# Substitutions in a minibinder against an Anaeromyxobacter YdhG-like protein

The target is a YdhG-like domain-containing protein from Anaeromyxobacter.

Target sequence: MATKTMKRIRQTTQSRGTVETKPAGKPAAKEGRPPKTPANEAERTDIQEQVERSRETVLRLIKDAGLKVERKTSWHKVAGKEKRRLYVGVKSPQVHLSGFELKHGGVEPISEADAKRRHLGSVRGILWLDRQTDAIIRDVVRAAVAELR

Starting minibinder: MEFRELEKIKREFLKFLREAKDKEEIYYLKEMVDWKIEFYKRFAFNEEDREIIRFLERLYRKLERLAQ

This is the structural model for those sequences.
Amino acid sequence: MATKTMKRIRQTTQSRGTVETKPAGKPAAKEGRPPKTPANEAERTDIQEQVERSRETVLRLIKDAGLKVERKTSWHKVAGKEKRRLYVGVKSPQVHLSGFELKHGGVEPISEADAKRRHLGSVRGILWLDRQTDAIIRDVVRAAVAELR
Amino acid sequence: MEFRELEKIKREFLKFLREAKDKEEIYYLKEMVDWKIEFYKRFAFNEEDREIIRFLERLYRKLERLAQ
């Protein structure tokens, strides 16, 4: 009798719950999400290609909304009103929302403390292109663009 | 032994470093490199992936010094 192969989901990193309850401040928001975890080289390639297509969609939506996209070295920078900005990674699956908060389930919130530690300035949210459906990505980007216009 | 993806990553990321003009660019490049290290570390499938990680970690340490 062959032993069934069971797919076992195992957390390889210990969850960081709220460990400190110090009265000086709120617990830190969930720190950066781990990268999507491919099971093999083919899946890794598929994820990278999907991210590239998603990035292209993001940049098109931004341009279609009349915003200017400036290619910096490793990020596309999009300036909007009131110092609100979007940053779109050239070789990472990240879209940073800077200078405003966007309450949306597809956006990972970034606390002020975390942003300072990471030298991200006024970034308060990240859209991860490898962790969201196309529909959610489009919805978040349209909402973010409305904040910049 | 030819590491095609490693050579592509080296060219791209060293170009990013060379062209970075200010600390904002260094900070964002550091974020991108950090993500890429974690992506490869979880699933280094072959020797090329391990060499990619080694290159990126060296680059990350350089970026940390530049960010100070």
């Amino acid at each position: 009798m062959a032993t069934k192969t069971m797919k076992r989901i195992r957390q390889t990193t210990q969850s960081r719950g709220t460990v400190e309850t110090k009265p000086a401040g709120k617990p830190a928001a969930k720190e950066g999400r781990p990268p999507k975890t491919p099971a093999n080289e083919a899946e890794r390639t598929d994820i990278q290609e999907q991210v590239e297509r998603s990035r292209e969609t993001v940049l098109r939506l931004i341009k279609d909304a009349g915003l200017k996209v400036e290619r910096k070295t490793s990020w596309h920078k999009v300036a909007g009103k009131e110092k609100r900005r979007l940053y779109v990674g050239v070789k990472s699956p990240q879209v940073h929302l800077s200078g405003f908060e966007l309450k949306h389930g597809g956006v990972e919130p970034i606390s002020e403390a975390d942003a300072k530690r990471r030298h991200l300035g006024s970034v308060r949210g990240i859209l991860w292109l490898d962790r969201q459906t196309d529909a959610i990505i489009r919805d978040v980007v349209r909402a973010a663009v409305a904040e910049l216009r | 032994m030819e590491f095609r993806e490693l050579e592509k990553i080296k060219r791209e990321f060293l170009k990013f470093l060379r062209e970075a003009k200010d600390k904002e660019e260094i900070y964002y490049l550091k974020e991108m490199v950090d993500w890429k290290i974690e992506f490869y570390k979880r699933f280094a499938f072959n020797e090329e992936d391990r060499e990619i990680i080694r290159f990126l970690e060296r680059l990350y340490r350089k970026l940390e010094r530049l960010a100070q």

All structures and binding outcomes here are computed predictions, with no measured affinities behind them.

## 1. Glu31Leu

Glu31Leu, in helix 2 of the binder, was predicted to be strongly deleterious. Glu31 had formed a salt bridge with target Arg118 and rested against target Leu120. Leucine cannot pair with arginine's positive charge, which may explain the loss, although the mutant could not be placed reliably on the target. The starting design remained the parent sequence.

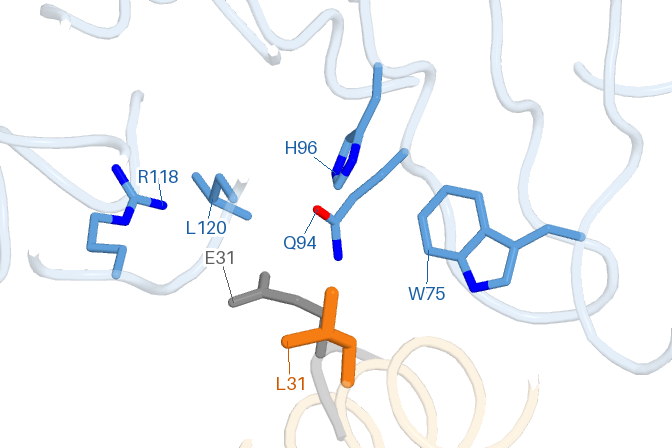
Glu31Leu near target Arg118 and Leu120, with the old side chain in gray, the new one in orange and target residues in blue. In every panel, a dashed line is a polar contact in that particular model; the discussion ignores those that don't recur across predictions.

## 2. Phe43Ile

With Phe43Ile, near the end of helix 2, predicted affinity increased. Phenylalanine had lain against Thr37 and Pro38 in a target loop, whereas isoleucine kept only Pro38. Binder Tyr28 also lost contact with target Leu120. A smaller aliphatic group may fit the proline more comfortably, but the contacts do not explain the gain. This mutant became the parent sequence.

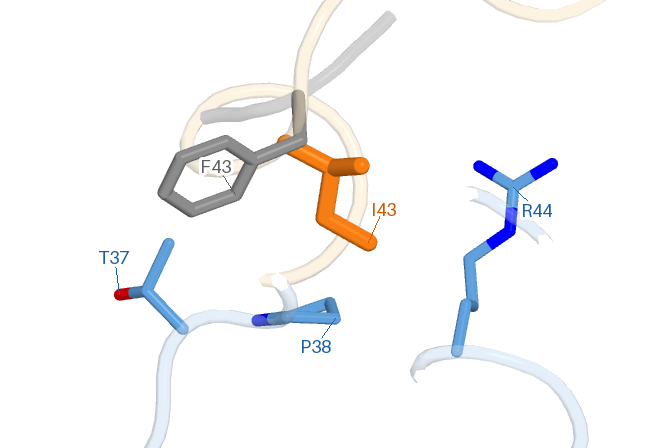
Phe43Ile beside target Thr37, Pro38 and Arg44.

## 3. Phe39Tyr

The helix 2 substitution Phe39Tyr was predicted to weaken binding. Phenylalanine had packed against Arg44 and Gln48 on a target helix, and tyrosine only grazed them. Binder Arg42 lost target Pro35, while binder Glu12 gained packing with target Lys91. The added hydroxyl may have kept the ring from settling in this background, and the mutant was dropped.

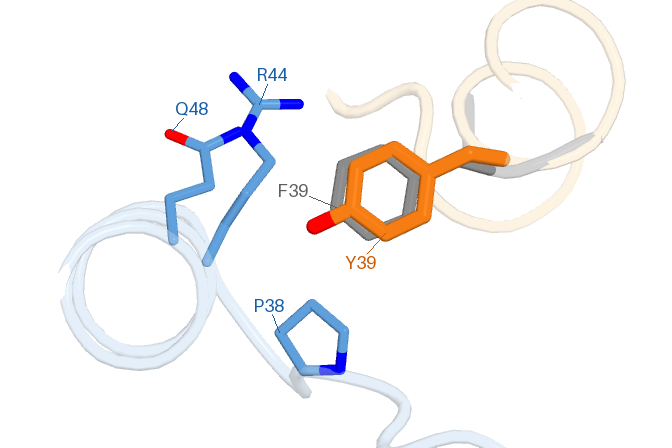
Phe39Tyr with target Pro38, Arg44 and Gln48.

## 4. Tyr27Phe + Leu29Val + Trp35Gly

Tyr27Phe + Leu29Val + Trp35Gly, all in helix 2, gave a poorer predicted binder. Position 27 kept its contact with target His119, and position 29 stayed marginal. Glycine, having no side chain, gave up tryptophan's packing against target Ser92, Pro93 and Trp128.

The binder moved, its Glu5 reaching target Arg44 and Gln48 while its Tyr28, Phe39 and Ile43 each lost packing. This mutant alone could not show which substitution was responsible, and none was kept.

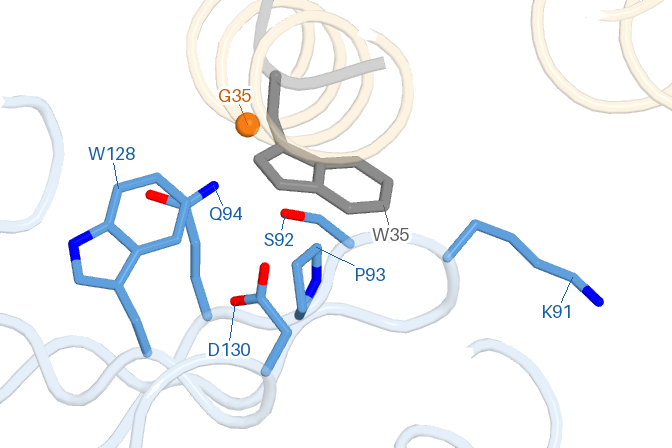
Trp35Gly facing target Ser92, Pro93 and Trp128.

## 5. Tyr28Phe + Leu29Asp + Glu38Arg

Predicted affinity decreased sharply with Tyr28Phe + Leu29Asp + Glu38Arg, again in helix 2. Tyr28 had lain against Trp75, Tyr87 and His96 on the target's strands, with a backbone hydrogen bond to Trp75. In the repositioned complex, phenylalanine lost that bond and the Tyr87 contact. Asp29 gained a hydrogen bond to target Ser74, and position 38 had no lasting contact before or after.

Binder Met32, Trp35 and Phe39 also lost packing, suggesting that the helix was less well seated. The parent sequence was retained.

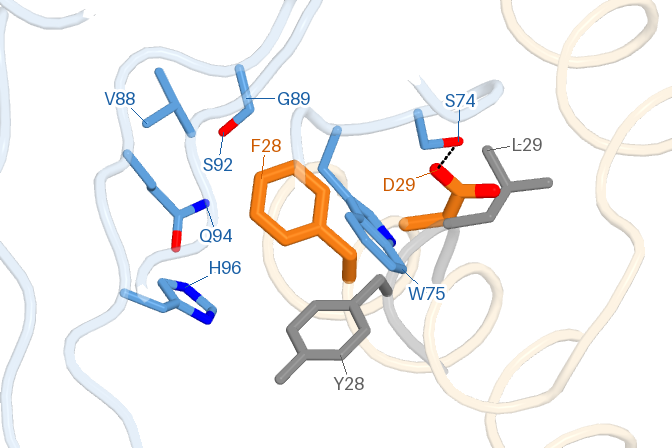
Tyr28Phe + Leu29Asp near target Ser74, Trp75, Ser92 and His96.

## 6. Glu31Leu

Glu31Leu, now in the Ile43 background, was again predicted to bind much more weakly and was rejected. The salt bridge to target Arg118 disappeared, and leucine only brushed target Leu120, so little hydrophobic packing replaced it. The binder also moved, and its Arg42 left target Pro35. Both results for this substitution suggested that the site needed the carboxylate.

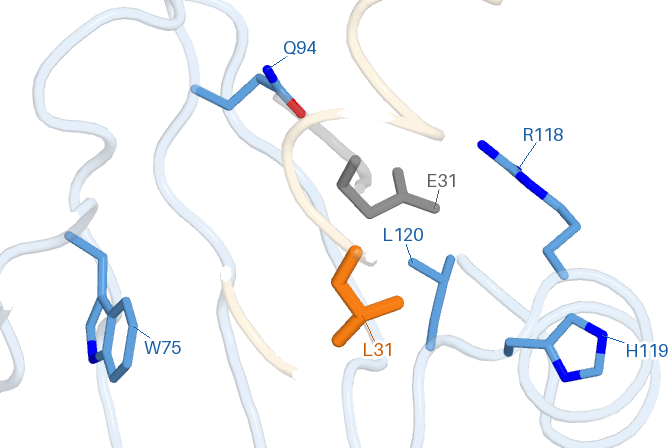
Glu31Leu with target Arg118, His119 and Leu120.

## 7. Phe45Val

Phe45Val, in the binder loop after helix 2, was predicted to be strongly deleterious. Phe45 had touched the target's Ala39 to Glu41 segment and Arg44 in the starting design, but had no persistent contact in this parent sequence. The mutant gave no dependable binding geometry, so the contacts leave the loss unexplained. Phenylalanine stayed.

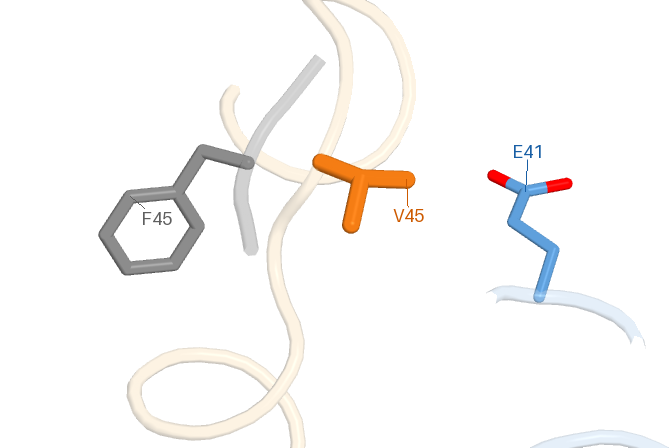
Phe45Val near target Glu41, with the mutant laid onto the earlier design's pose.

## 8. Trp35Gly

On its own, Trp35Gly was predicted to be neutral. Packing against target Ser92, Pro93 and Trp128 dwindled, and the binder settled differently. Its Glu5 gained a salt bridge to target Arg44 and a hydrogen bond to target Gln48, while its Glu24 and Tyr28 lost hydrogen bonds to target Tyr87 and Trp75.

These changes may have offset each other. Removing the tryptophan was therefore not enough to explain mutant 4. The parent sequence kept Trp35.

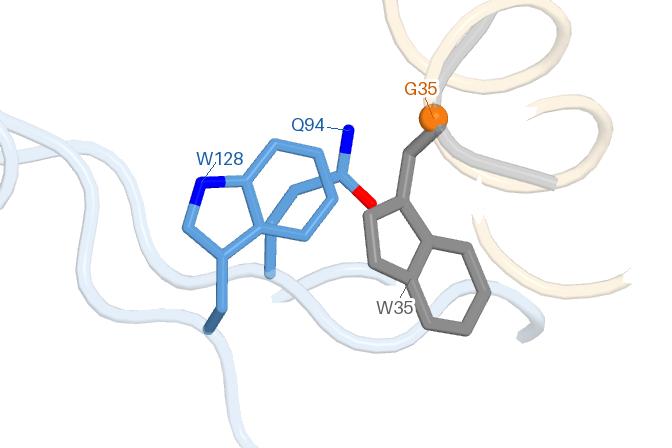
Trp35Gly near target Gln94 and Trp128, with the old binder laid onto the new pose.

## 9. Glu19Lys + Glu24Asn + Tyr27Phe

The combination Glu19Lys + Glu24Asn + Tyr27Phe was a much poorer predicted binder and was discarded. In helix 1, Glu19 had touched target Thr73. In helix 2, Glu24 had made a salt bridge to target Lys77 and a hydrogen bond to target Tyr87, and Tyr27 had met target His119.

Asparagine is uncharged and shorter than glutamate, so losing the Lys77 pairing is a plausible cause. With several substitutions and no trustworthy model of the complex, that remains an inference.

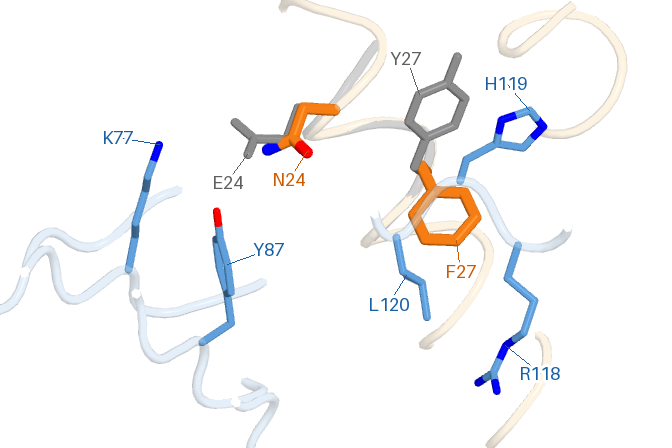
Tyr27Phe and Glu24Asn near target Lys77, Tyr87 and His119, with the mutant laid onto the earlier design's pose.

## 10. Glu12Arg + Phe16Ile + Asp49Lys

Glu12Arg + Phe16Ile + Asp49Lys was predicted to weaken binding greatly. Glu12 in helix 1 and Asp49 in helix 3 had formed salt bridges with target Lys91 and Arg44, respectively, although Asp49 also sat near the like-charged target Glu41. Phe16, in helix 1, had covered target Thr73, Ser74, Val90 and Lys91.

The mutant's placement was uncertain. Both charge reversals could bring positive groups together, and isoleucine offers less surface than phenylalanine, so any of these might have contributed. None was carried forward.

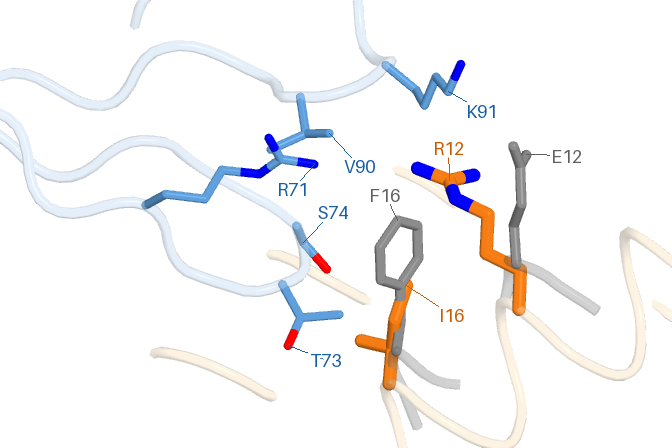
Phe16Ile and Glu12Arg near target Thr73, Ser74, Val90 and Lys91.

## 11. Phe13Tyr + Tyr28Arg + Phe39Tyr

The mutant Phe13Tyr + Tyr28Arg + Phe39Tyr was predicted to bind more tightly. Tyr13, in helix 1, preserved the contact with target Lys91. Arg28 kept the backbone hydrogen bond to target Trp75 and the packing against target Trp75 and Tyr87, and it now hydrogen-bonded to target His96. Tyr39 held target Arg44 but not Gln48.

Arginine suits such a site because it can lie along aromatic rings while donating hydrogen bonds. It is a plausible source of the gain, especially as Phe39Tyr alone had been predicted to be deleterious, but it was never isolated. All three substitutions entered the parent sequence.

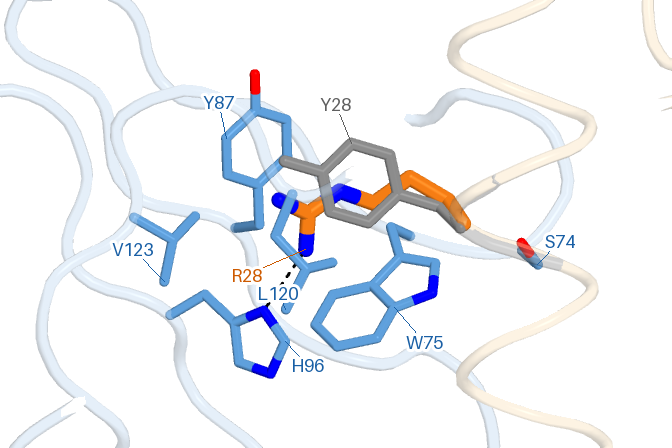
Tyr28Arg among target Trp75, Tyr87 and His96, with the old binder laid onto the new pose.

## 12. Arg4Lys + Leu29Val + Lys36Met

With Arg4Lys + Leu29Val + Lys36Met, predicted affinity decreased steeply. Position 4, in helix 1, made no stable contact either way. Leu29 had a backbone hydrogen bond to target Ser74 in this parent sequence, and Val29 lost it. Met36, in helix 2, newly reached target Lys91 and Ser92.

As the binder moved, its Glu5 took over the target Lys91 salt bridge from Glu12, and its Phe16 lost target Ser74 and Lys91. Displacement of helix 1 may have outweighed the new contacts. The mutant was set aside.

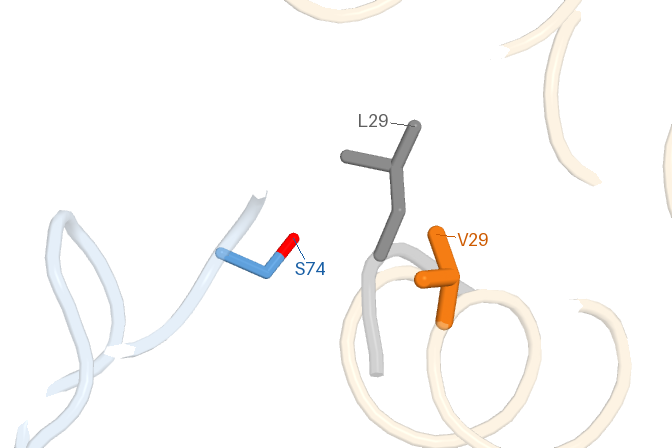
Leu29Val beside target Ser74.

## 13. Phe45Val

In the current background, Phe45Val was predicted to be neutral and was not adopted. Phe45 had spread across target Pro38, Ala39, Asn40, Glu41 and Arg44, whereas valine only skimmed Arg44. The binder shifted, and its Tyr39 lost target Arg44 too.

The contacts do not explain why this was tolerated when mutant 7 was not. The effect of a substitution can depend on the surrounding sequence.

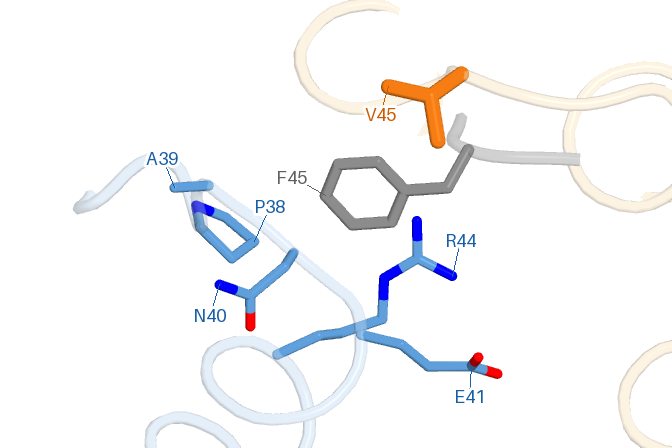
Phe45Val against target Pro38, Ala39, Asn40, Glu41 and Arg44.

## 14. Phe16Val + Tyr27Phe + Lys36Met

Phe16Val + Tyr27Phe + Lys36Met proved a far poorer predicted binder. Valine kept target Thr73 but lost the ring's contacts with target Ser74, Val90 and Lys91. Phe27 still met target His119, and Met36 found no regular partner. The binder moved, separating its Tyr39 from target Arg44. Lost packing at position 16 was the most evident explanation, though not isolated here, and the parent sequence stood.

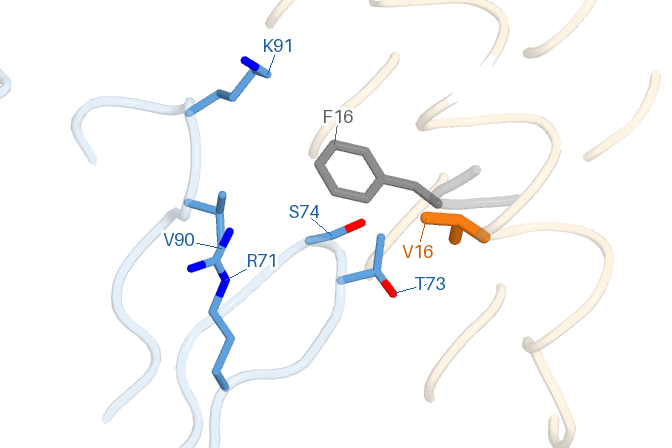
Phe16Val facing target Thr73, Ser74, Val90 and Lys91.

## 15. Ala20Ser + Leu29Val + Phe45Val

Ala20Ser + Leu29Val + Phe45Val was predicted to be highly deleterious and was rejected. Position 20, in the loop after helix 1, lost its faint contact with target Thr73. Val29 traded the backbone bond to target Ser74 for packing against target Thr73, and Val45 shed most of phenylalanine's contacts.

The binder rearranged, gaining a salt bridge from its Glu24 to target Arg85, but its Glu12 and Phe16 left target Lys91, as in mutant 12. Both mutants contained Leu29Val, and Phe45Val alone was neutral in this background. Valine, which favors helices less than leucine, was thus a suspect, although Ser20 could not be excluded.

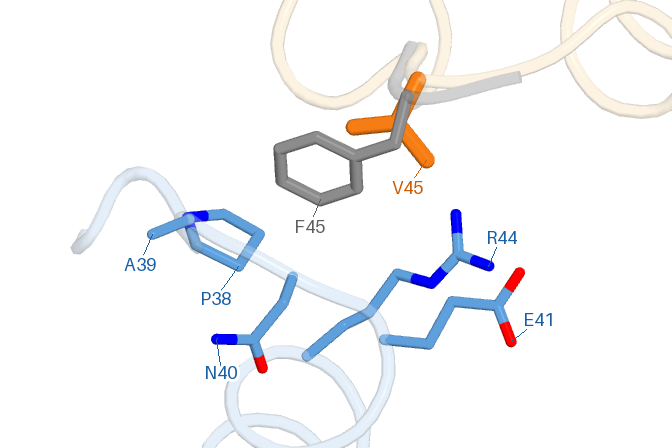
Phe45Val near target Pro38, Glu41 and Arg44.

## 16. Tyr27Phe + Leu29Val + Glu31Leu

Tyr27Phe + Leu29Val + Glu31Leu was predicted to bind more weakly. Leu31 lost the target Arg118 salt bridge and made only glancing contacts. Phe27 touched target Leu120 as well as His119. Val29 kept the backbone bond to target Ser74, so valine did not always break it.

The penalty was smaller than for Glu31Leu alone in earlier backgrounds. The extra packing by Phe27 may have compensated in part, but the parent sequence also differed. The mutant was not kept.

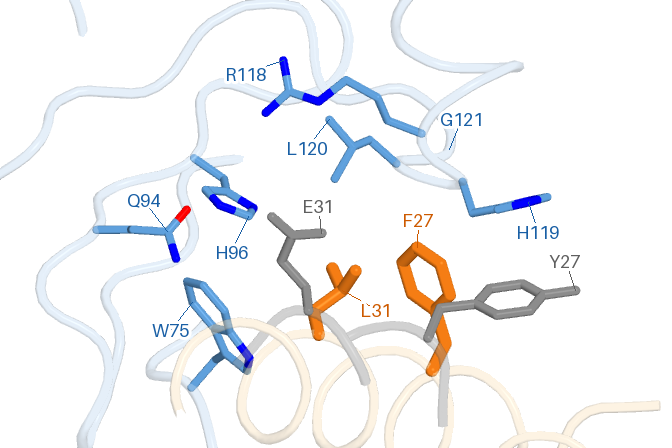
Glu31Leu and Tyr27Phe beside target Arg118, His119 and Leu120.

## 17. Ile9Val

Ile9Val, in helix 1, left predicted affinity essentially unchanged. Neither side chain made a sustained contact with the target, consistent with tolerance for a slightly smaller residue. Binder Glu31 and Tyr39 lost packing with target Leu120 and Arg44, respectively, at no evident cost. Ile9 was retained.

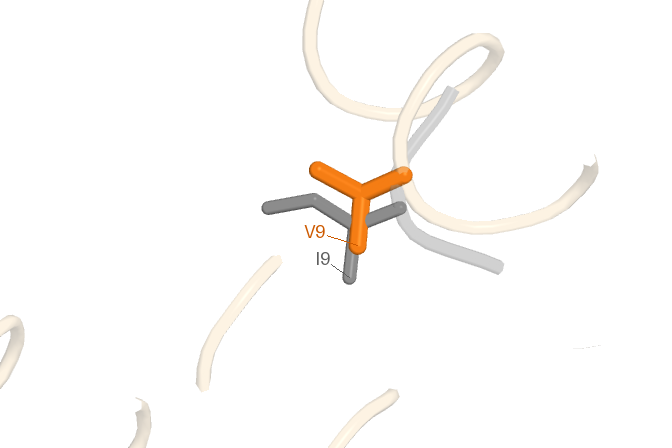
Ile9Val, with no target residue close enough to be drawn.

## 18. Phe16Val

Phe16Val alone was predicted to weaken binding severely and was discarded. Phenylalanine had bridged the target loops carrying Thr73 and Ser74 on one side and Val90 and Lys91 on the other. No reliable complex emerged with valine, which is probably too short to span them. This substitution could therefore have accounted for mutant 14, and it fitted the result with isoleucine in mutant 10.

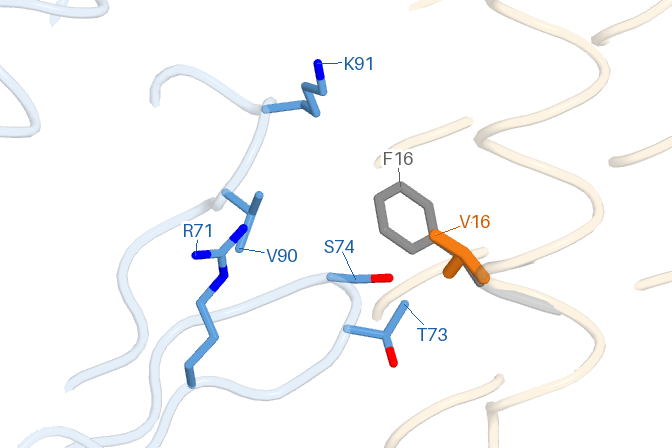
Phe16Val near target Thr73, Ser74, Val90 and Lys91.

## The final design and what the target wants

The best design was mutant 11, carrying Phe13Tyr + Tyr28Arg + Phe39Tyr + Phe43Ile. It was a far better predicted binder than the starting design, and its interface was modelled with confidence.

Final sequence: MEFRELEKIKREYLKFLREAKDKEEIYRLKEMVDWKIEYYKRIAFNEEDREIIRFLERLYRKLERLAQ

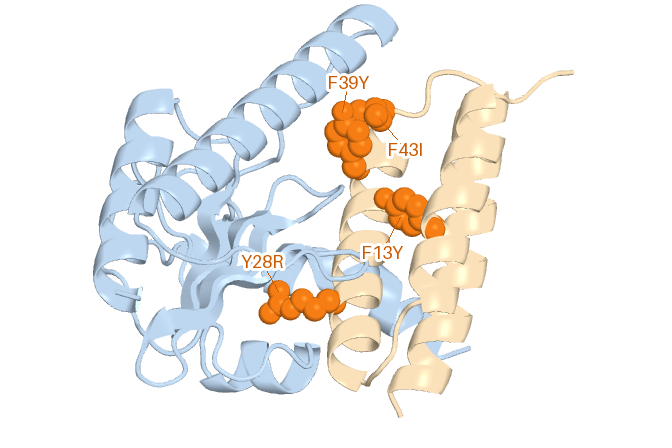
The final complex, with the target in pale blue, the binder in pale orange and side chains that differ from the start as orange spheres.

The predictions most clearly favored two binder residues: a large aromatic ring at position 16, spanning the target's Thr73 and Lys91 loops, and glutamate at position 31, facing target Arg118. They also favored isoleucine over phenylalanine at position 43, beside target Pro38.

With support only from combined substitutions, they favored arginine at position 28, against target Trp75, Tyr87 and His96, and leucine at position 29, beside target Ser74. The same caution applies to the acidic binder residues Glu12, Glu24 and Asp49, which paired with target Lys91, Lys77 and Arg44.

Large contacts were not always essential. Binder Trp35 could be removed with little predicted change, while the effect of replacing Phe45 depended on the background, and Tyr39 was accepted only alongside other substitutions. Overall, the predictions argued against shrinking Phe16, removing or reversing the acidic charges that face the target's basic residues, and accepting new contacts that displace helix 1 from target Lys91.